Biochemist: Our target is the YheE family protein from Bacillaceae, possibly just one domain of it: MISHFTYERLFSNSEIPGWKINFFYKQRPYSGIYHSNGRIEWLLEAPDLENAANIESYIHELMLYHVYE
The starting binder is a nanobody, numbered sequentially along the chain shown: EVQLVESGGGLVQPGGSLRLSCAASGRTRSFVLMGWFRQAPGQEREFVALIIRGGSWTDYSDSAKGRFTISRDNAKNTVYLQMNSLKPEDTGVYFCAAMEAFPTDGDYWGQGTQVTVSS

Computed backbone of the complex, before any changes:
């Protein structure tokens, strides 16, 4: 389960495409840049292969809900 | 306390080059994201370039693409901006900026370094 999900513009600047996202999954912190095409550039360690697909799918749904329609 | 200090600004003719440096000091580990912004008198501050800690991803404003290159040295906690083919419209104060992974106090900004491009 993903918890404490946050999203914000990079440097509070609308000219920069993408969003800085932060959350926890299985008590580990994650931070990344979510691009408009759905790709995530991880700013800390990337998710383990075991968890990556679940995390990325859920993040995509959260960003669709909050940012895209 | 974290401080960002820019250097390398100056007066240069059109077509010239400058290399800006921004050294971060304080108790903070290497920032996950660093970048450069600029502001001309009477204008809003605008994005120039950014780079992640690993260096594998960078982004540039349309005005910077092809002319400017951002890079960083994590061991020195320093970010650089190589500016080539400078134009008068590049004139302004250049600010270094940095973000942590989980911001608690917002972004960090330097005081700026002046870049003047004129004949």
């Amino acid at each position: 389960m993903i918890s404490h999900f946050t999203y914000e513009r990079l440097f509070s600047n609308s000219e920069i495409p993408g969003w800085k996202i932060n959350f926890f999954y299985k008590q580990r912190p994650y931070s990344g840049i979510y691009h408009s095409n759905g790709r995530i550039e991880w700013l800390l360690e990337a998710p383990d292969l075991e968890n990556a697909a679940n995390i990325e799918s859920y993040i995509h749904e959260l960003m669709l809900y909050h940012v895209y329609e | 306390e974290v401080q960002l200090v820019e250097s390398g600004g100056g007066l240069v003719q059109p077509g010239g080059s400058l290399r800006l440096s921004c050294a971060a000091s304080g108790r903070t580990r290497s920032f996950v994201l660093m970048g450069w912004f600029r502001q001309a008198p009477g204008q809003e501050r605008e994005f120039v370039a950014l780079i992640i800690r690993g260096g594998s991803w960078t982004d540039y404003s349309d005005s910077a693409k092809g002319r400017f290159t951002i890079s960083r040295d994590n061991a020195k906690n320093t970010v650089y901006l190589q500016m080539n083919s400078l134009k008068p419209e590049d004139t302004g104060v250049y600010f270094c900026a940095a973000m942590e992974a989980f911001p608690t106090d917002g972004d960090y900004w330097g005081q700026g370094t002046q870049v003047t491009v004129s004949s």
Where do the two meet?

Structural biologist: On a patch of strands and loops with a greasy core, the target's F11, I16, L43 and L44, ringed by polar and charged residues such as E8, K20, N22 and E41. The binder's M99, A97 and D107 lie against F11, its L50 against I16, its W57 against I33, H35 and E41, and its F102 against N22, P29, Y30 and L44. The backbone of binder E100 and A101 hydrogen-bonds to the target's strands. Keep in mind that structures and binding changes alike are computed here; nobody has measured them.

Biochemist: The first round combines M34→T/A97→G/P103→D/D107→L, one residue in CDR1 and three in CDR3. Would it be worth keeping for binding?

Structural biologist: Not especially; predicted binding barely changes, and the starting design stays the incumbent. L107 still covers the target's F11, as D107 did, but G97 has little left to touch it with. D103 stays on the fringe near E8 and K20. Small losses and gains may simply cancel.

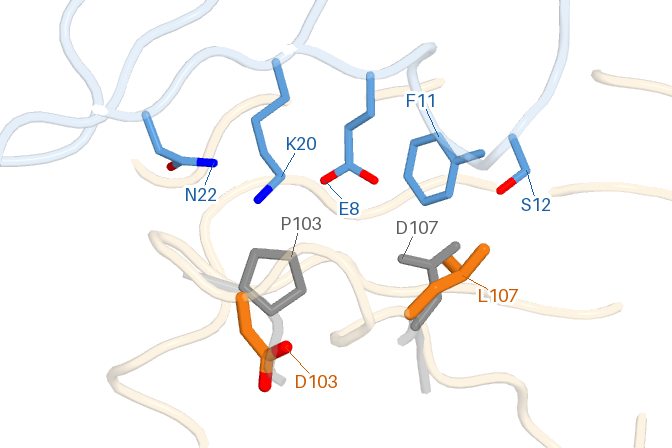
Close-up of D107→L and P103→D, with the old side chains gray, the new ones orange and the target's E8, F11, S12, K20 and N22 blue. Each close-up shows one of several predicted models, with close polar atoms joined by dashes; the text goes by what most predictions agree on, which may be fewer bonds.

Biochemist: Next is S56→K/M99→V, in CDR2 and CDR3. Does it reduce how well the binder holds onto the target?

Structural biologist: Yes, the predicted hold is reduced, so the incumbent stands. M99 reaches the target's L10, F11 and K20; the shorter V99 loses L10. The backbone bonds from binder A101 to K20 and S31 also vanish. K56 stays only lightly in touch with E41. A shorter side chain at 99 probably covers less of the target, though the two replacements aren't separated.

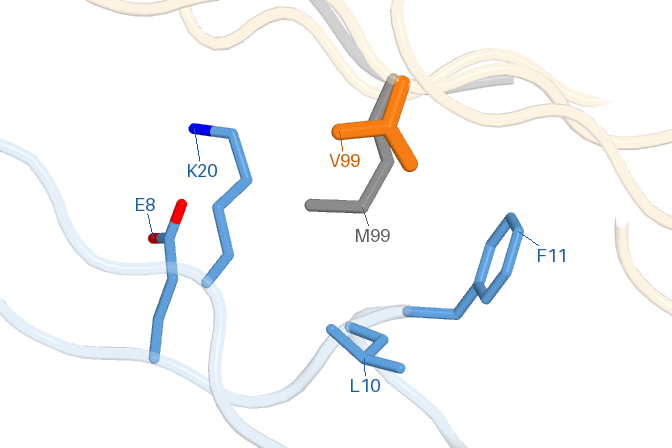
Close-up of M99→V, with the target's E8, L10, F11 and K20.

Biochemist: Does L50→F/D107→S, in CDR2 and CDR3, strengthen binding?

Structural biologist: No, it is predicted to get much weaker, and the incumbent is unchanged. L50 sits on the target's I16 and D107 on F11, but the model finds no dependable placement for the variant, so there are no new contacts to read. F50 may be too bulky for its spot, though S107 could equally be at fault.

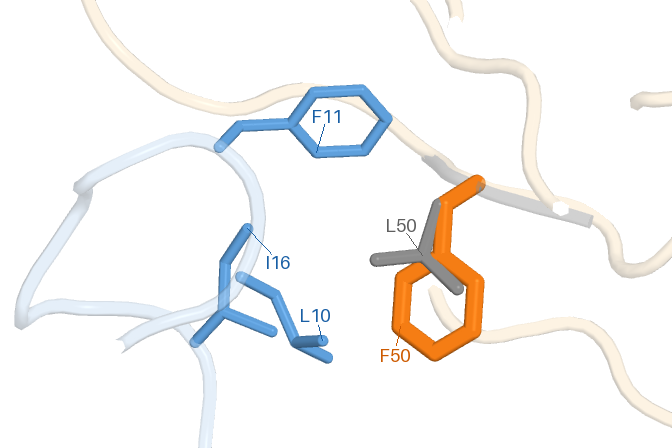
Close-up of L50→F, with the target's L10, F11 and I16.

Biochemist: I52→L/W57→Q/A98→W/M99→I changes two CDR2 and two CDR3 residues. A gain or a loss, in your view?

Structural biologist: Seemingly a large loss, by the predictions; the incumbent remains. W57 covers the target's I33, H35 and E41, while I52 touches E41 and L43. Again no trustworthy docked arrangement emerges. Swapping an aromatic ring for glutamine plausibly costs nonpolar contact, but nothing here isolates that from the other three replacements.

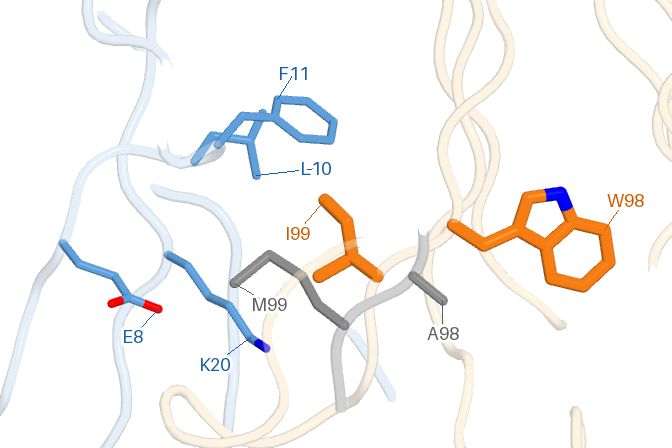
Close-up of M99→I and A98→W, with the target's E8, L10, F11 and K20.

Biochemist: And V32→F/I52→L/D59→L/A97→L, spread over all three CDRs: would you keep it for binding?

Structural biologist: No, predicted binding falls steeply, and the incumbent holds its place. Binder V32 rests on the target's L43, I52 on E41 and L43, and A97 on F11; D59 is only near I16 and P17. The variant's position on the target can't be modelled with confidence. Added bulk is a possible cause, but the culprit can't be picked out.

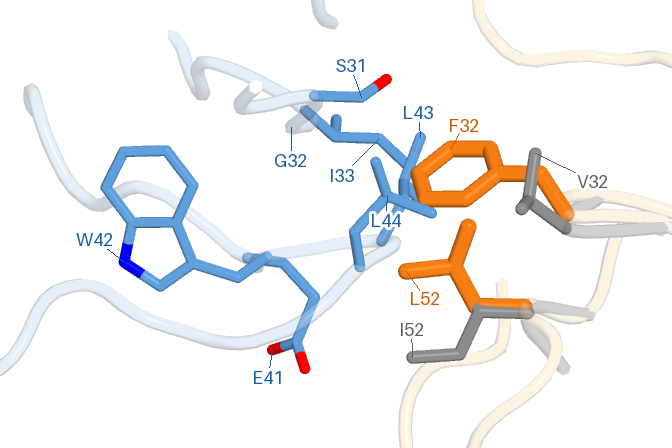
Close-up of V32→F and I52→L, the variant laid onto the earlier design's pose, with the target's S31, G32, I33, E41, W42, L43 and L44.

Biochemist: A97→I is a single replacement in CDR3. Does it loosen the binder's hold?

Structural biologist: Yes, and severely, according to the predictions; the incumbent stays. A97 is a small residue lying against the target's F11. With isoleucine there, the model no longer settles on a docking. Since nothing else changes, the loss belongs to this position, and the likeliest reason is that the larger side chain doesn't fit.

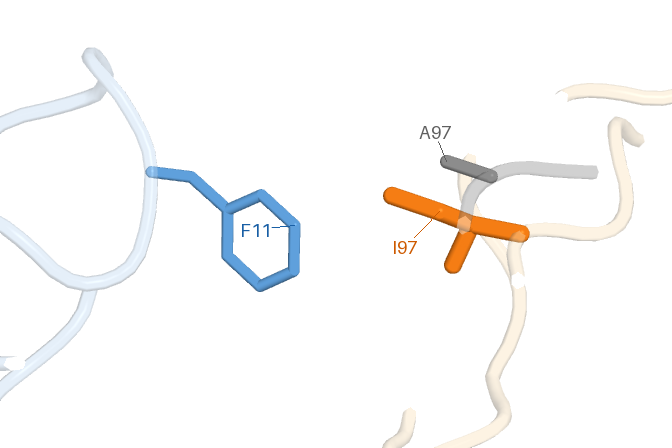
Close-up of A97→I, with the target's F11.

Biochemist: E100→D is also a lone CDR3 replacement. Does it strengthen binding?

Structural biologist: No, predicted binding stays about the same, so the incumbent is kept. Residue 100 meets the target's K20 through its backbone, and D100 keeps that hydrogen bond. Shortening the acid probably matters little because the side chain isn't making the contact.

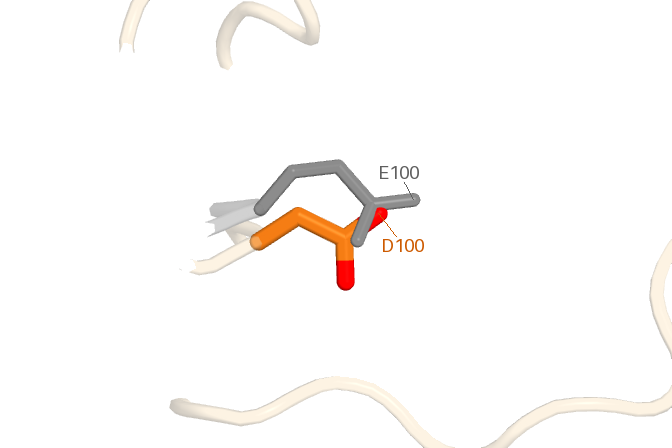
Close-up of E100→D, where no target residue is close enough to be drawn.

Biochemist: W57→Y/P103→V/D105→N/D107→E covers one CDR2 and three CDR3 residues. Is that variant a gain or a loss?

Structural biologist: Seemingly a gain: it is predicted to bind better, and it becomes the incumbent. Y57 keeps W57's contacts with the target's I33, H35 and E41. The backbones of V103 and N105 now hydrogen-bond to K20 and E8. E107 still covers F11, and its side chain also hydrogen-bonds to S12. Against that, A101 loses its backbone bonds and L50 its firm contact with I16. The new polar contacts probably outweigh those losses, but the credit is shared.

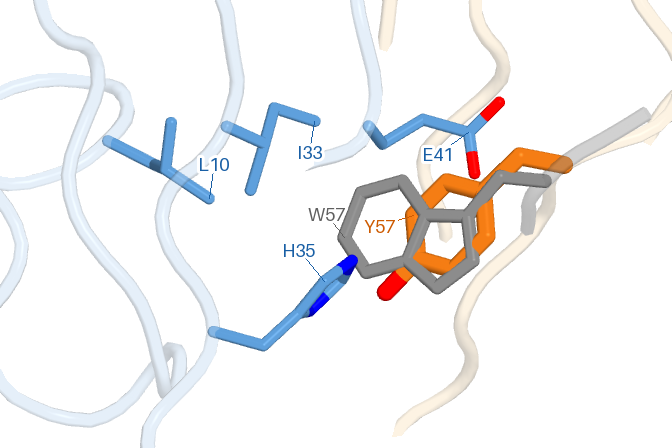
Close-up of W57→Y, with the target's L10, I33, H35 and E41.

Biochemist: From that new incumbent, would L50→T/Y57→S/V103→I/N105→I be worth adopting?

Structural biologist: No, predicted binding drops heavily, and the incumbent stays. Here the variant does have a modelled pose. S57 hydrogen-bonds to the target's E41 but gives up the broad contact Y57 has with I33, H35 and E41. I103 and I105 both lose their backbone bonds, to K20 and E8. T50 touches I16. The one hydrogen bond gained likely can't repay all that.

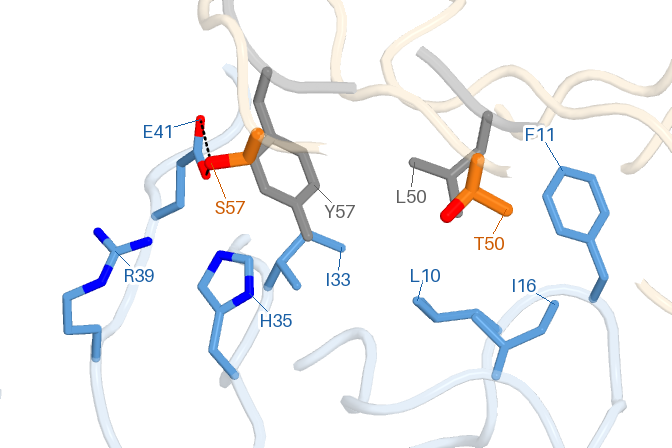
Close-up of Y57→S and L50→T, with the target's L10, F11, I16, I33, H35, R39 and E41.

Biochemist: L50→M/T104→Y pairs CDR2 with CDR3. Does it weaken the hold?

Structural biologist: No, the predicted hold is essentially unaffected, and the incumbent is retained. M50 sits more firmly than L50 on the target's L10, F11 and I16, while Y104 keeps T104's contacts with T6 and E8. Binder I52 loses its touch on E41. Methionine is flexible and nonpolar like leucine, which may be why position 50 accepts it.

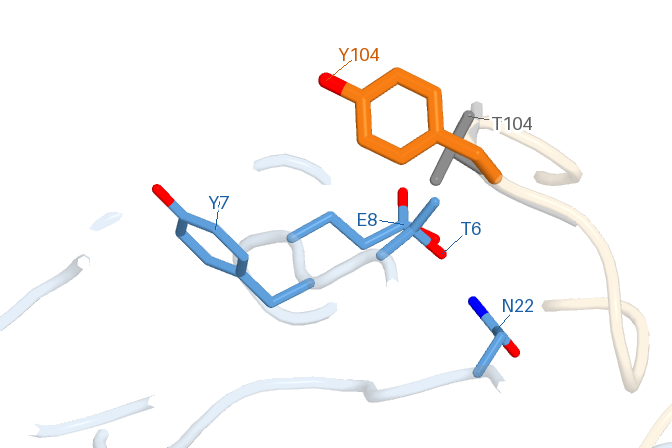
Close-up of T104→Y, with the target's T6, Y7, E8 and N22.

Biochemist: F102→Y stands alone in CDR3. Does it strengthen binding?

Structural biologist: Yes, it is predicted to, and it becomes the incumbent. The ring keeps its place against the target's P29, Y30, S31 and L44. The residue's backbone still bonds to N22 and now to S31 as well. That extra bond may explain the gain; the contacts show no hydrogen bond from tyrosine's own hydroxyl.

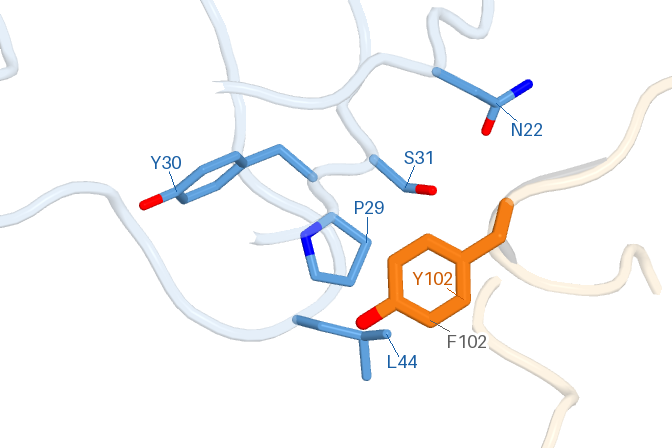
Close-up of F102→Y, with the target's N22, P29, Y30, S31 and L44.

Biochemist: G35→V/A97→M/E100→Y/E107→L touches CDR1 once and CDR3 three times. Gain or loss?

Structural biologist: Seemingly a serious loss, on the predictions; the incumbent carries on. A97 and E107 both lie on the target's F11, and E107 also bonds to S12. The variant has no reliable modelled pose. M97 is another larger side chain where isoleucine alone already fails, so crowding is a fair suspicion, though the other replacements may contribute.

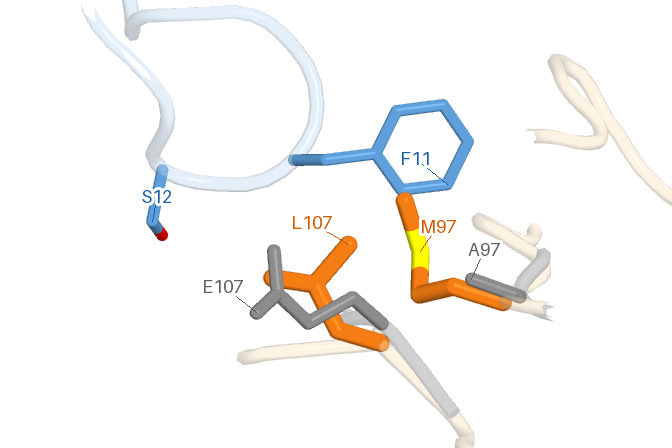
Close-up of E107→L and A97→M, the variant laid onto the earlier design's pose, with the target's F11 and S12.

Biochemist: What about V32→N/G35→M/L50→F/Y102→L, across all three CDRs? Worth keeping?

Structural biologist: No, binding is predicted to decline badly, so the incumbent is untouched. Y102 lies over the target's P29, Y30, S31 and L44, and V32 over L43 and L44. No convincing placement comes out for the variant. Leucine removes the aromatic ring at 102, a plausible cost, but four replacements at once leave the cause open.

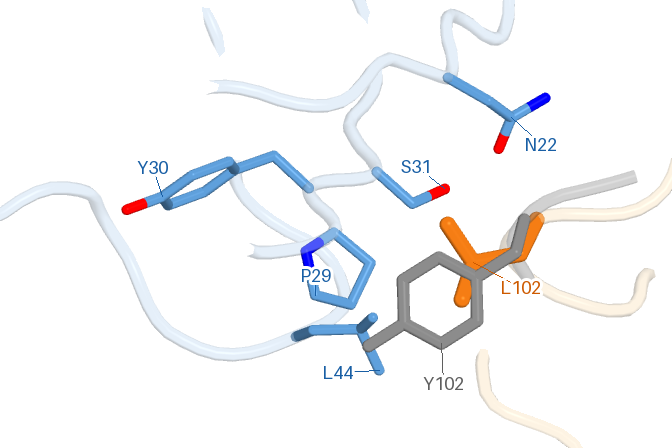
Close-up of Y102→L, with the target's N22, P29, Y30, S31 and L44.

Biochemist: Does L50→W/M99→L, in CDR2 and CDR3, reduce the hold?

Structural biologist: Yes, by a wide margin in the predictions, and the incumbent stays. M99 touches the target's E8, L10, F11 and K20; L99 keeps only L10 and F11. W50 moves onto I33, and Y57 loses that same residue. The large ring at 50 probably disturbs its neighbors, but the shared loss can't be divided.

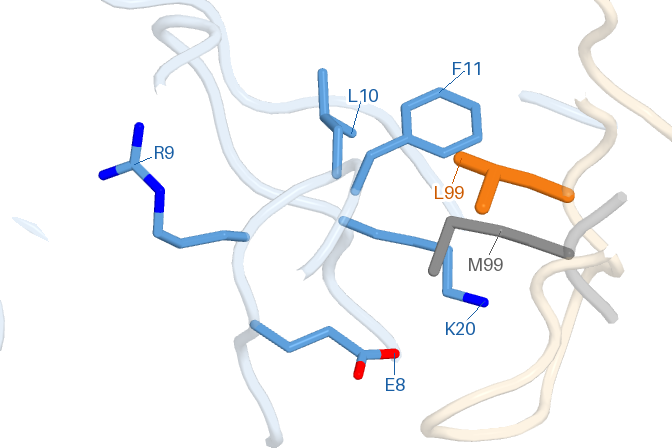
Close-up of M99→L, with the target's E8, R9, L10, F11 and K20.

Biochemist: V32→A/L33→I puts two neighboring replacements in CDR1. Does binding get stronger?

Structural biologist: Yes, the predictions favor it, and this variant is the new incumbent. A32 keeps the target's L43 but lets go of L44, which binder A101 now covers. I33 stays on F11 and adds the target's I33 and L43. L50 also makes firmer contact with F11. The added nonpolar contact is a likely reason, with the credit shared by the pair.

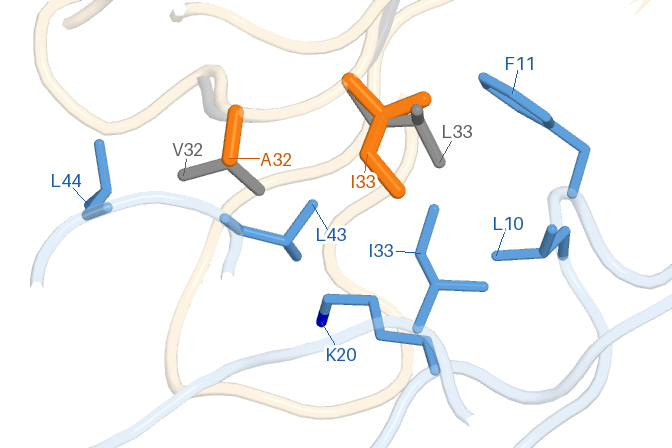
Close-up of L33→I and V32→A, with the target's L10, F11, K20, I33, L43 and L44.

Biochemist: Then A32→G/I52→D/Y57→F/A98→S, mostly in CDR2. A gain or a loss?

Structural biologist: Seemingly a loss, and a large one by prediction; the incumbent remains. I52 touches the target's E41 and L43. D52 would bring a negative charge toward acidic E41 and greasy L43, a likely problem. The variant gets no dependable pose, however, so F57 and the others can't be cleared or blamed.

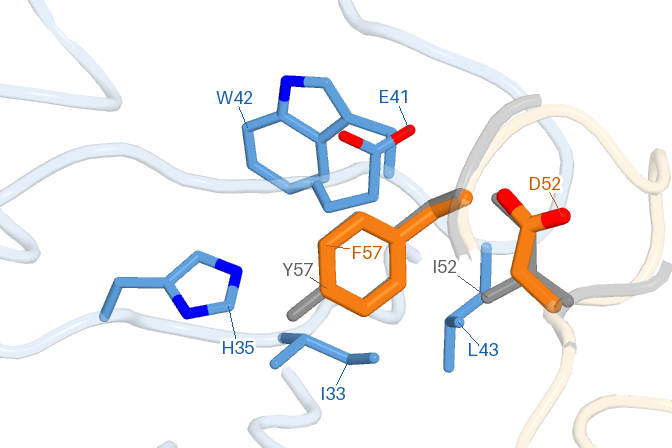
Close-up of Y57→F and I52→D, the variant laid onto the earlier design's pose, with the target's I33, H35, E41, W42 and L43.

Biochemist: Would S56→D/E107→V, in CDR2 and CDR3, be worth keeping?

Structural biologist: No, predicted binding falls sharply, and the incumbent stands. E107 covers the target's F11 and hydrogen-bonds to S12; valine's side chain cannot form that bond, which may be part of the cost. S56 sits near E41, so D56 is also a suspect. The model offers no firm docking to decide between them.

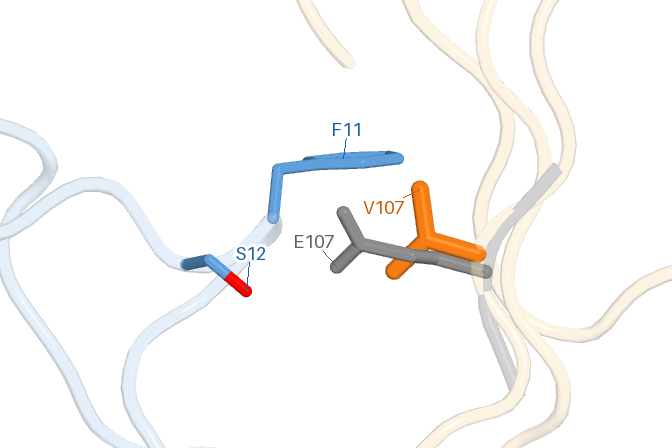
Close-up of E107→V, the variant laid onto the earlier design's pose, with the target's F11 and S12.

Biochemist: And L50→S, alone in CDR2: does the binder lose its grip?

Structural biologist: Yes, the predicted loss is large, and the incumbent is kept. L50 rests on the target's F11, whereas S50 makes no lasting contact. Binder I33 also loses the target's I33 and L43, and Y57 loses I33. S56 gains a hydrogen bond to E41, evidently not enough. A small polar side chain probably leaves the greasy surface uncovered.

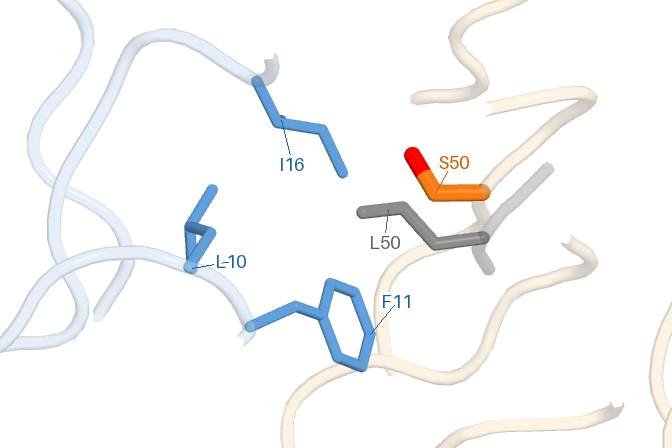
Close-up of L50→S, with the target's L10, F11 and I16.

Biochemist: So which design comes out best overall?

Structural biologist: The one carrying V32→A, L33→I, W57→Y, F102→Y, P103→V, D105→N and D107→E. It is predicted to bind far better than the start, with moderate confidence in its interface: EVQLVESGGGLVQPGGSLRLSCAASGRTRSFAIMGWFRQAPGQEREFVALIIRGGSYTDYSDSAKGRFTISRDNAKNTVYLQMNSLKPEDTGVYFCAAMEAYVTNGEYWGQGTQVTVSS

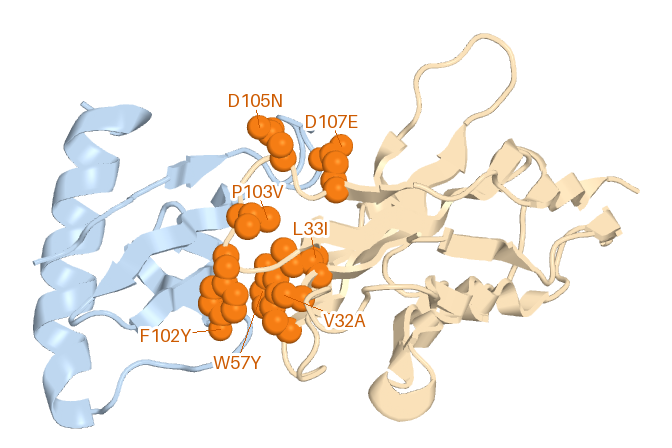
The whole final complex, with the target pale blue, the binder pale orange and the side chains that differ from the start as orange spheres.

Biochemist: What, then, does this target want from a binder?

Structural biologist: The predictions favor a nonpolar center. Position 50 wants a flexible, medium-sized nonpolar side chain: leucine works and methionine is tolerated, serine alone fails, and threonine, phenylalanine and tryptophan appear only in losing combinations. Position 97 should stay small, since isoleucine alone is ruinous. Keep methionine at 99 for its reach over L10, F11 and K20; valine, isoleucine and leucine all sit in losing variants.

Around that center, keep an aromatic at 102, with tyrosine favored over phenylalanine. Tyrosine also suits 57 in the best design, while glutamine, serine and even phenylalanine occur in groups that fail. Isoleucine at 52 looks worth keeping, and alanine at 32 with isoleucine at 33 works as a pair.

At the polar edge, glutamate at 107 can cover F11 and bond to S12, and the backbones at 100, 103 and 105 can meet K20 and E8. Avoid bulk at 97 and lost nonpolar cover at 50. Be wary, with less certainty, of an acid at 52 or 56 near E41. Where replacements came together, test them singly before trusting any one of them.